Researcher: The target is a T9SS type A sorting domain-containing protein from Chitinophagaceae, possibly just one domain of it: MKKLYITLILILTLTCGSFAQRVYSSNNAIEVMVKIIRFYPNPATSVINFEFEAVDKSYTFQIYNFLGKKMADEPIANNKLSYNLENYYRGLYIFQVRDKGGNIVESGKFQVVK

The starting binder is a nanobody: EVQLLESGGGLVQAGDSLRLSCAASGRTFDIVTTGWFRQAPGKEREFVAAITDDDDQPYYADSVKGRFTISRDNAKNTVYLQMNSLKPEDTAIYYCAAIDLYSDLSSYAEGNFAYWGQGTQVTVSS

Co-folded model of the target and the binder:
Amino acid sequence: MKKLYITLILILTLTCGSFAQRVYSSNNAIEVMVKIIRFYPNPATSVINFEFEAVDKSYTFQIYNFLGKKMADEPIANNKLSYNLENYYRGLYIFQVRDKGGNIVESGKFQVVK
Amino acid sequence: EVQLLESGGGLVQAGDSLRLSCAASGRTFDIVTTGWFRQAPGKEREFVAAITDDDDQPYYADSVKGRFTISRDNAKNTVYLQMNSLKPEDTAIYYCAAIDLYSDLSSYAEGNFAYWGQGTQVTVSS
């Protein structure tokens, strides 16, 4: 049998930091940040599409006009979100991805032309 | 992270012109929209004009369209409001405001601008 203190140190380190926590709470290592792969077309006329690297319904996606008025707000439940722009005036729009805590983790902008 | 400083306010007569300036400092790279709002005594703050950073596209409230012109000087991080044909009803405190890409835009109104200046008084006498 290997030395007892080596076994106790490994158990303590695994239980406190590595084994159990890696399975359940290694958030920074295995937690996938929802990230936009691409959005198109830009400029857009009638539709804009957003493609996401991962799906996580606890993350949300918003579109705002240039004055900060919310135009869209939904969970990221699909790898692709598409928006009909019929009711969007021409101009600049801002999009934001928010995590479960409501923190902005990604932002960008697109142009609507008519 | 962004500071906005208005200047150019003052007392003028109806029909006169004034030019307001809004100088931005700090982390200005991500600014998307810079705009002007005004608040007359006893009234709610209202939208006047805005300009978007990428394309310099101006936007105006109906009450100022044709009289006011918004413009931007990128070299100085400054947005201007040229106010022509001023009327007594243009009397107000004029505020510069801005939205950046990382502003918390979770509400529905112009009050969602993340950064605000201290305001500059414009008084138009008849």

Where do they meet?

Modeller: The site is mostly strands and one loop. Target Phe66 and Leu67 in the loop, with Tyr64, Leu92 and Ile94 in the strands, offer a hydrophobic surface. The target's polar residues here include Gln96, Gln111, Lys70, Arg98 and Lys109. All three binding loops of the nanobody, CDR1 to CDR3, take part. Numbering runs sequentially along each chain, without an antibody scheme. Every structure and change in binding here is predicted rather than measured.

Researcher: Mutations are in the binder, and each trial is compared with the baseline, the best design so far. What comes of Leu101 to Gln with Tyr102 to His, in CDR3?

Modeller: The pair ranks far lower. In the baseline, Leu101 lies against target Gly108 and Lys109, its backbone hydrogen-bonded to target Gln96 and Ser107, while Tyr102 rests on that same serine. The variant has no reliable predicted placement, and this trial cannot separate the two mutations.

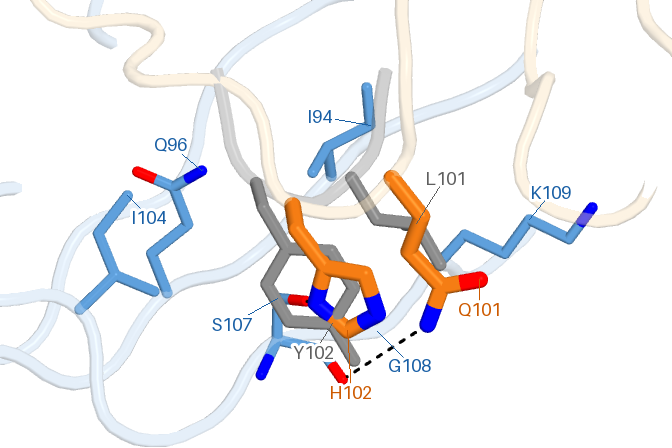
Leu101 to Gln and Tyr102 to His, with old side chains gray, new ones orange, and target residues, including Gln96, Ser107 and Lys109, blue. Here and below, any dashes link polar atoms that lie close in one sampled model; only those that persist from model to model count as bonds in the text.

Researcher: And Tyr102 to His alone?

Modeller: That is also predicted to bind far worse. Tyrosine covers target Ser107, whereas with histidine the complex cannot be modelled with confidence. The smaller, more polar ring may cover this strand poorly.

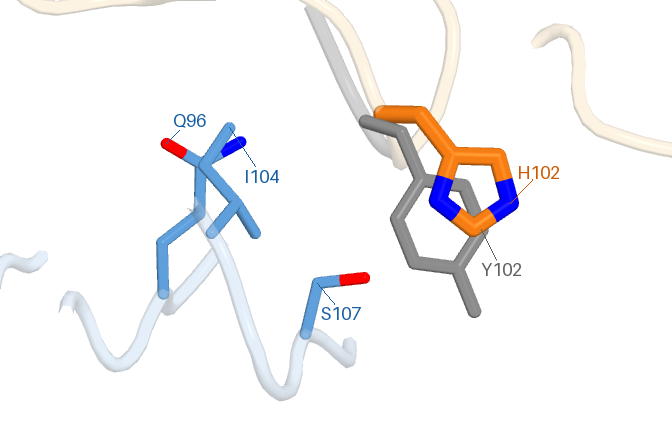
Tyr102 to His, beside target Gln96, Ile104 and Ser107.

Researcher: What about Tyr59 to Phe, in CDR2?

Modeller: It comes out far behind in the prediction. Tyr59 leans on target Phe66, and the variant's placement is uncertain. Phenylalanine keeps the ring and lacks only the hydroxyl, so that contact does not explain the drop.

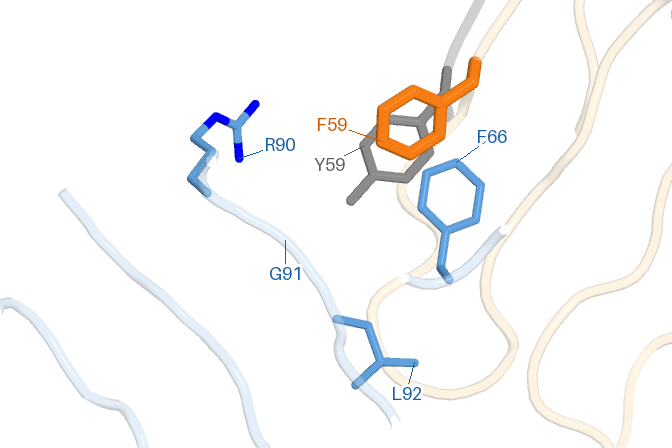
Tyr59 to Phe, near target Phe66, Arg90 and Leu92.

Researcher: How does Asn112 to Thr, in CDR3, fare?

Modeller: It ranks about level, so the baseline stays. Asparagine grazes target Gly68 and threonine grazes target Leu67, exchanging one marginal contact for another.

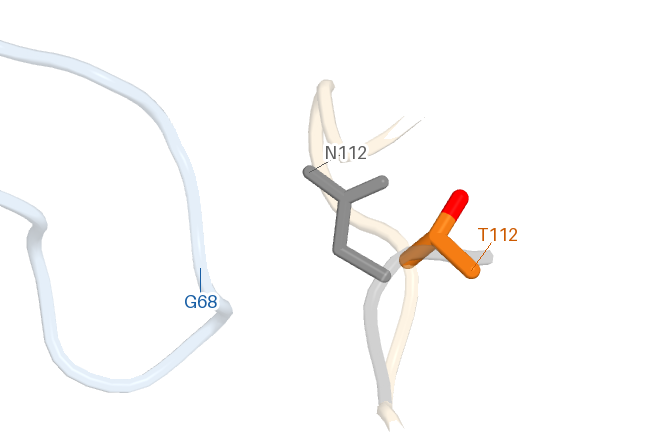
Asn112 to Thr, beside target Gly68.

Researcher: What does Leu101 to Val do?

Modeller: The design ranks far lower. No dependable arrangement emerges to compare with leucine's packing against target Gly108 and Lys109. Valine is hydrophobic too, but shorter and branched next to the backbone, which suggests that leucine's particular shape matters.

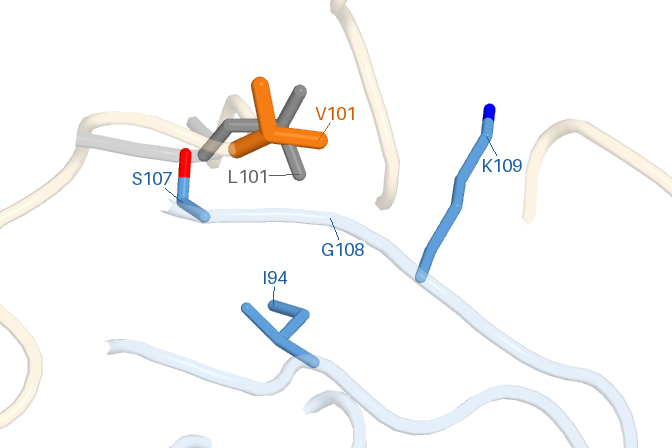
Leu101 to Val, with target Ile94, Ser107, Gly108 and Lys109.

Researcher: And Leu105 to Ile, further along CDR3?

Modeller: It is predicted to bind worse. Isoleucine keeps leucine's contacts with target Tyr64 and Gly68 and adds target Ile94. The contacts alone do not account for the loss, though the shifted branch may fit less comfortably.

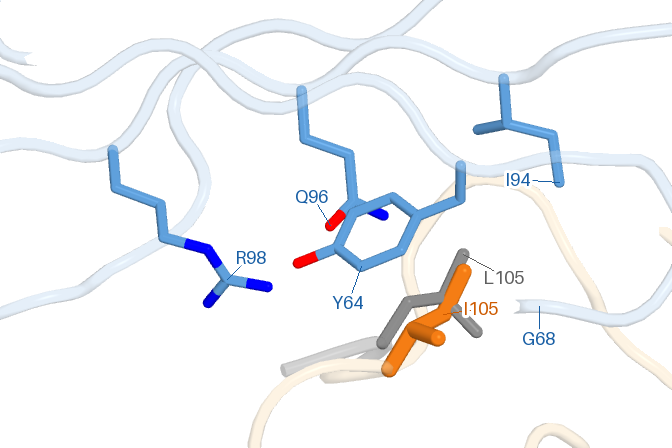
Leu105 to Ile, among target Tyr64, Gly68 and Ile94.

Researcher: What happens with Ser103 to Val, Leu105 to Phe and Glu110 to Arg, all in CDR3?

Modeller: Together they rank lower. Position 103 keeps its backbone hydrogen bond to target Gln96, and neither residue at 110 has a steady contact. Phe105 reaches target Ile94 and Gln96 as well as Tyr64 and Gly68, and binder Asn112 settles against target Gly68. More contact again brings no benefit, but no single mutation can be blamed.

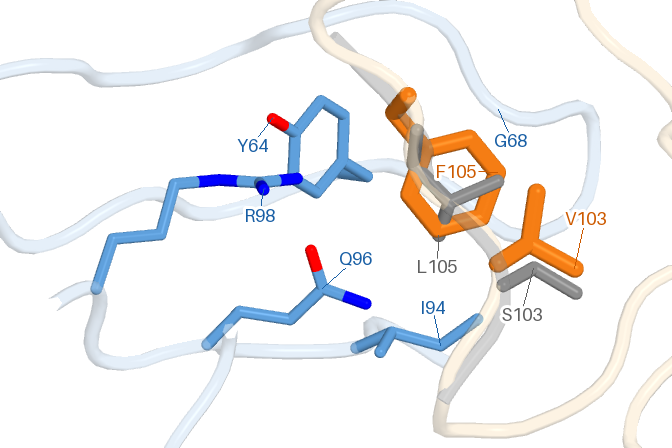
Leu105 to Phe and Ser103 to Val, with target Tyr64, Gly68, Ile94 and Gln96.

Researcher: What about Thr52 to Ser, in CDR2?

Modeller: It ranks higher and becomes the baseline. Serine touches target Phe66 and Leu92, as threonine does, but the surroundings shift. Binder Asp54 now meets target Leu92, and binder Asp55 packs against target Gln111. Binder Tyr59 moves from target Phe66 to Leu67, which binder Phe113 leaves. Removing a methyl group may let CDR2 settle more snugly.

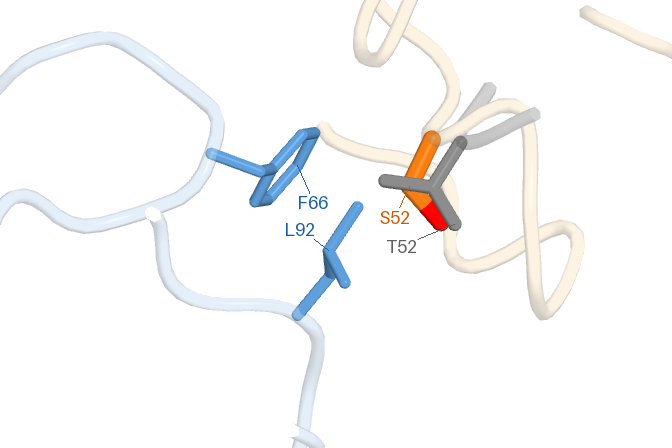
Thr52 to Ser, beside target Phe66 and Leu92.

Researcher: With Ser52 in place, what comes of Gln57 to Ser and Pro58 to Ile in CDR2, plus Asp104 to Pro in CDR3?

Modeller: This comes out ahead in the prediction, and all three are carried forward. Gln57 only brushes target Phe66 and Arg90, whereas Ser57 sits against Phe66 and hydrogen-bonds to the backbone of target Leu92. Ile58 grazes Phe66, where proline has no steady contact. Pro104 gives up aspartate's salt bridge to target Arg98 and just reaches target Ile104.

Nearby, the salt bridge to target Lys109 passes from binder Asp54 to Asp53, Asp54 bonds to target Gln111, and binder Tyr59 regains Phe66. A better-seated CDR2 is a plausible cause, though the credit belongs to the set.

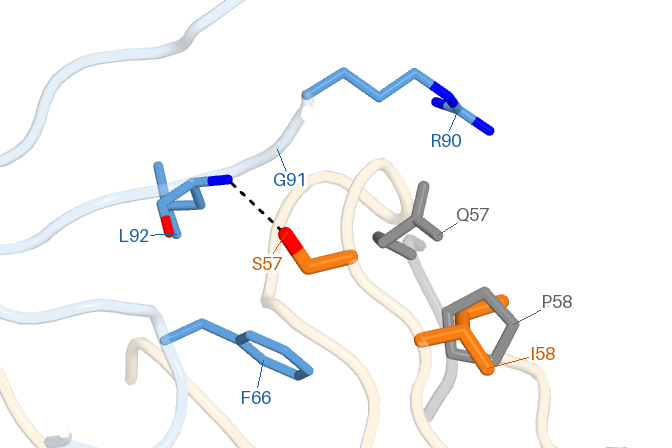
Gln57 to Ser and Pro58 to Ile, near target Phe66, Arg90 and Leu92.

Researcher: How about Tyr102 to Ser with Ala109 to Pro, both in CDR3?

Modeller: The pair is predicted to bind worse. Ser102 loses the ring's packing on target Ser107 and only skims target Ile104. Pro109 lightly touches target Leu67, Gly68 and Lys69, where alanine has no lasting contact. Binder Leu105 gains backbone bonds to target Tyr64 and Gln96 but leaves Gly68, and binder Val32 comes off target Leu92.

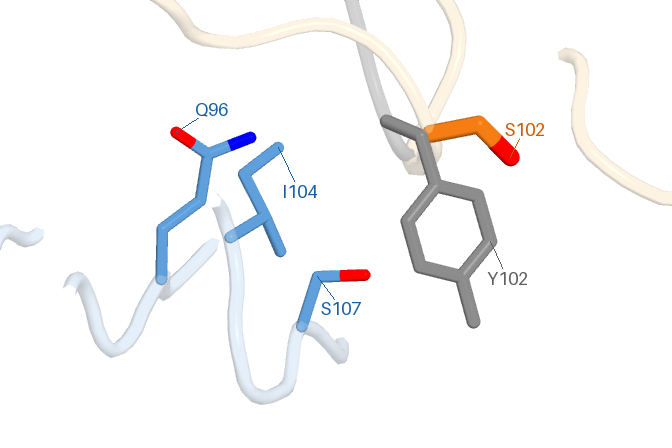
Tyr102 to Ser, with target Gln96, Ile104 and Ser107.

Researcher: What of Ser57 to Gln, Ile58 to Pro and Ser103 to Asn?

Modeller: That ranks far lower. With the original residues back at 57 and 58, Gln57 still touches target Phe66, but the bond to the target's Leu92 backbone is gone. The bridge to target Lys109 returns to binder Asp54, which loses its bond to target Gln111. Asn103 keeps the backbone bond to target Gln96. This supports the value of Ser57 and Ile58, although Asn103 may share the blame.

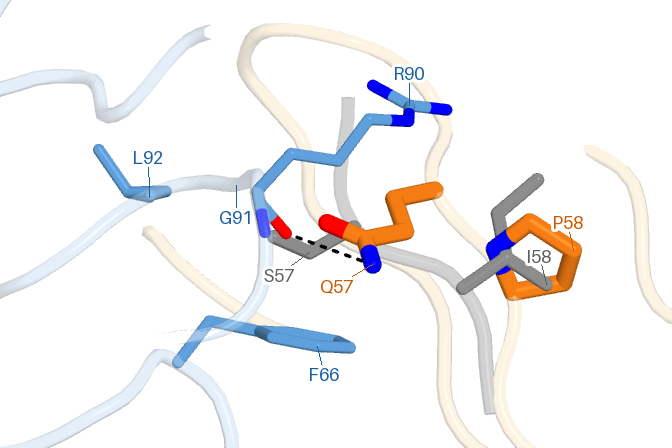
Ser57 to Gln and Ile58 to Pro, near target Phe66, Arg90 and Leu92.

Researcher: And Ala109 to Pro by itself?

Modeller: Predicted binding is essentially unchanged, and alanine stays. Proline adds only a glancing touch on target Leu67. That points to Tyr102 to Ser as the likely cause of the loss when the two are paired.

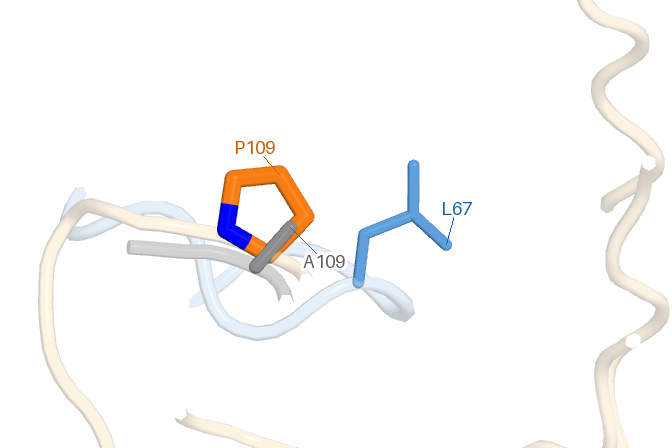
Ala109 to Pro, beside target Leu67.

Researcher: What does Ser57 to Phe do?

Modeller: It falls behind in the prediction. The ring lies against target Arg90, Gly91 and Gln111, giving up serine's contact with target Phe66 and its bond to the Leu92 backbone. Binder Tyr59 loses Phe66 too. Neither glutamine nor phenylalanine makes that bond, so a short side chain with a hydroxyl seems to suit this spot.

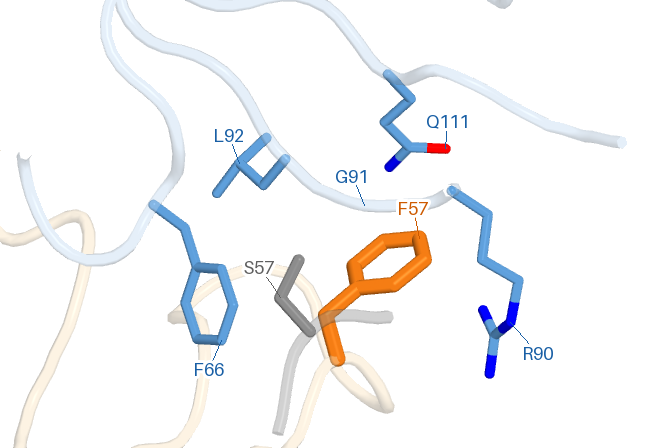
Ser57 to Phe, among target Phe66, Arg90, Gly91, Leu92 and Gln111.

Researcher: How does the binder's Ser107 to Asp, in CDR3, fare?

Modeller: It ranks lower. Serine has no steady contact, while aspartate forms a salt bridge with target Lys70. Some packing is gained elsewhere, but binder Leu105 and Asn112 stop packing against target Gly68, and Asn112 loses its bond to the target's Leu67 backbone. The charge pair may draw CDR3 out of a better position on this loop.

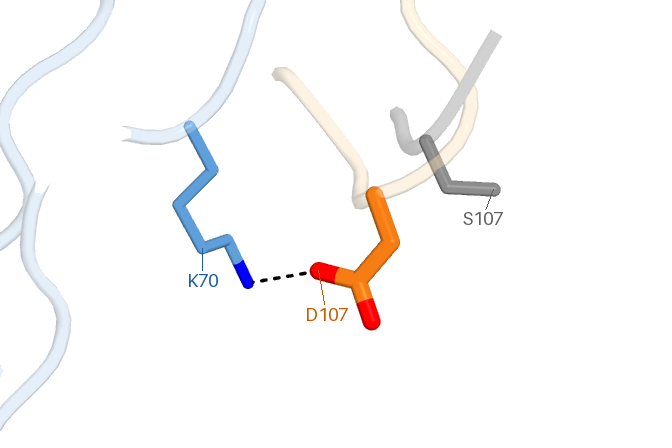
Binder Ser107 to Asp, beside target Lys70.

Researcher: What about Thr33 to Ser in CDR1, with Asn112 to Asp in CDR3?

Modeller: The pair is predicted to bind better, and both join the baseline. Ser33 keeps threonine's packing on target Phe66 and the bond to its backbone. Asp112 only brushes target Leu67 and Gly68, losing the bonds that asparagine by now makes to their backbones.

Elsewhere, binder Leu105 gains a backbone bond to target Tyr64 while leaving Ile94, and binder Tyr59 leaves Phe66. Binder Ser107 pairs backbone to backbone with target Lys70, and binder Tyr108 rests against that lysine. CDR3 may be finding a better seat, but neither mutation is tested alone.

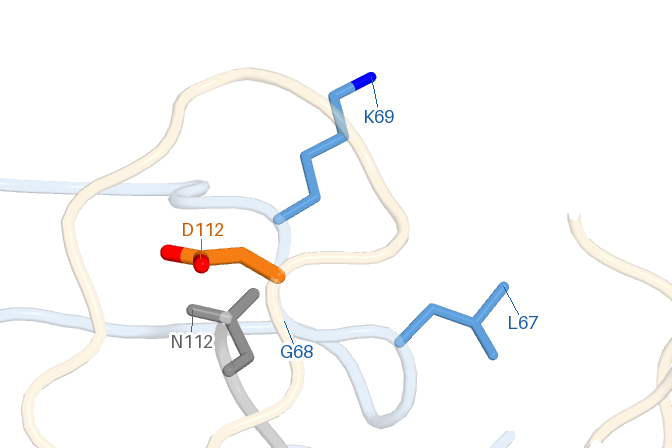
Asn112 to Asp, near target Leu67, Gly68 and Lys69.

Researcher: What comes of Leu101 to Ile, Leu105 to Tyr and Tyr108 to Thr, in CDR3?

Modeller: They come out far behind in the prediction. The old residues pack against target Gly108, Tyr64 with Gly68, and Lys70, respectively. The variant cannot be placed reliably, so its contacts and each mutation's share are unknown.

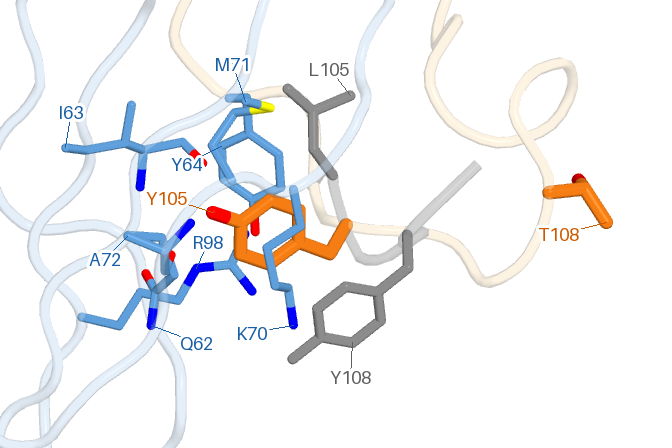
Leu105 to Tyr and Tyr108 to Thr, laid onto the baseline's pose, with target Tyr64, Lys70 and Arg98.

Researcher: And Leu105 to Pro?

Modeller: It ranks far lower. Proline still touches target Tyr64, but loses target Gly68 and the backbone bonds to target Tyr64 and Arg98. Binder Ser107 and Tyr108 let go of target Lys70, and binder Glu110 stops packing on target Leu67. Proline lacks a backbone NH and restricts the chain, which probably disturbs this whole stretch.

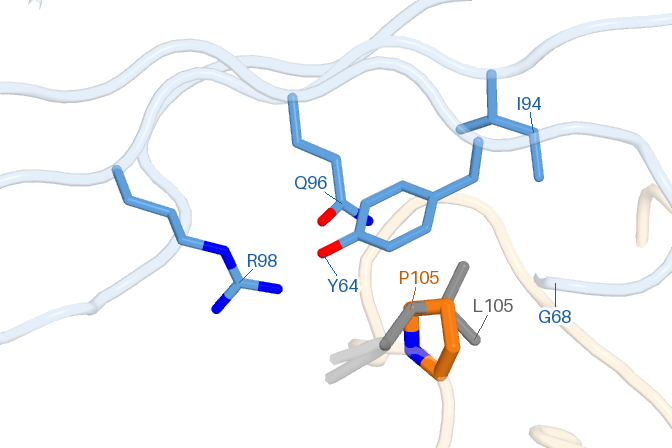
Leu105 to Pro, among target Tyr64, Gly68 and Arg98.

Researcher: What does Ser103 to Trp do?

Modeller: The variant is predicted to bind worse. The backbone bond to target Gln96 survives, and the large ring finds no target partner. Binder Val32, Tyr59 and Leu101 gain packing, but CDR3 loses its hold on target Lys70 and the packing of its Glu110 on target Leu67. The cost appears indirect, perhaps through loop shape.

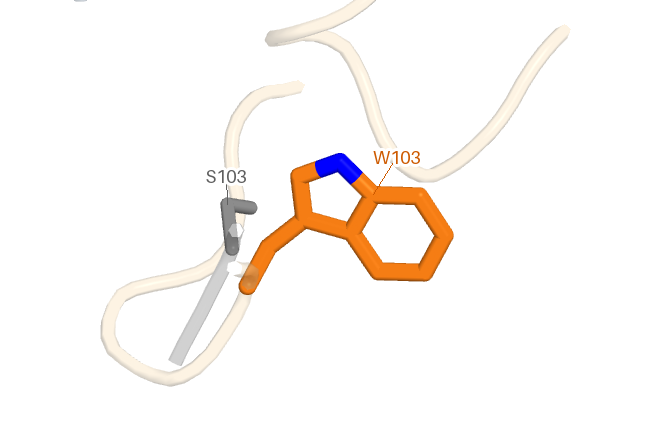
Ser103 to Trp, with no target residue near enough to be drawn.

Researcher: How about Ser52 to Thr with Pro104 to Asp?

Modeller: Restoring these starting residues ranks far lower. Thr52 adds target Phe66 to its contact with Leu92, and Asp104 turns a faint touch on target Arg98 into a salt bridge. However, hydrogen bonds vanish from binder Asp54, Ser57 and Leu105 to target Gln111, Leu92 and Tyr64, respectively. Those bonds may outweigh the bridge, though the two mutations' effects are not separated here.

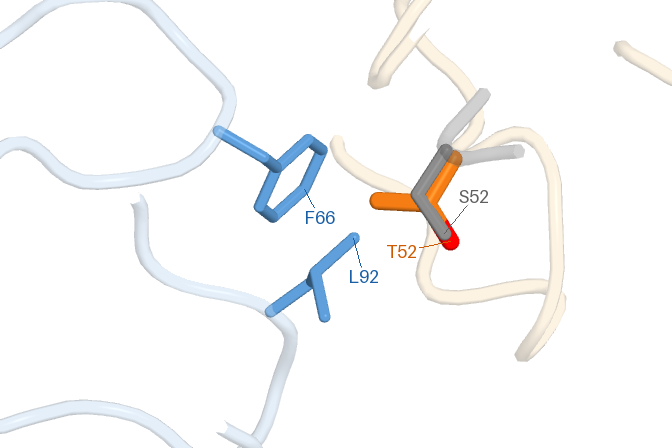
Ser52 to Thr, beside target Phe66 and Leu92.

Researcher: Which design is best overall?

Modeller: The one carrying Thr33 to Ser, Thr52 to Ser, Gln57 to Ser, Pro58 to Ile, Asp104 to Pro and Asn112 to Asp. It ranks far higher than the start, with a confidently predicted interface. Its sequence is: EVQLLESGGGLVQAGDSLRLSCAASGRTFDIVSTGWFRQAPGKEREFVAAISDDDDSIYYADSVKGRFTISRDNAKNTVYLQMNSLKPEDTAIYYCAAIDLYSPLSSYAEGDFAYWGQGTQVTVSS

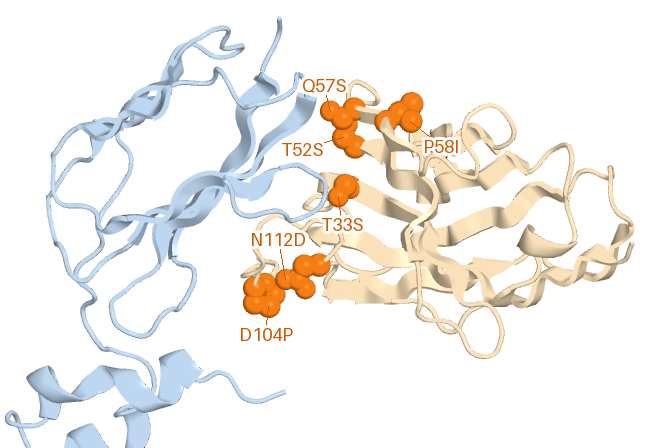
The whole final complex, with the target pale blue, the binder pale orange, and side chains that differ from the start as orange spheres.

Researcher: So what does this target want from a binder?

Modeller: The predictions favor covering its hydrophobic patch and surrounding it with hydrogen bonds, many involving backbone. Binder Val32 covers target Leu92 and Ile94, Ser33 meets target Phe66, and framework Phe47 joins Tyr59, Ile99, Glu110 and Phe113 around target Leu67.

In CDR2 they favor small serines at 52 and 57 beside target Leu92, and tyrosine over phenylalanine at 59. Binder Asp53 and Asp54 supply acidic partners for target Lys109 and Gln111. In CDR3 they favor leucine at 101 and 105, tyrosine at 102 and a small serine at 103, with binder Ser107 and Tyr108 lying along target Lys70. Binder Ser33, Ile58, Pro104 and Asp112 are supported only in combination, while the swaps Ala109 to Pro and Asn112 to Thr make little difference.

The predictions disfavor bulky rings at binder positions 57 and 103, reshaping either leucine, and replacing Tyr102. They also give little reason to chase an extra contact or salt bridge when it costs the loops their existing hydrogen bonds.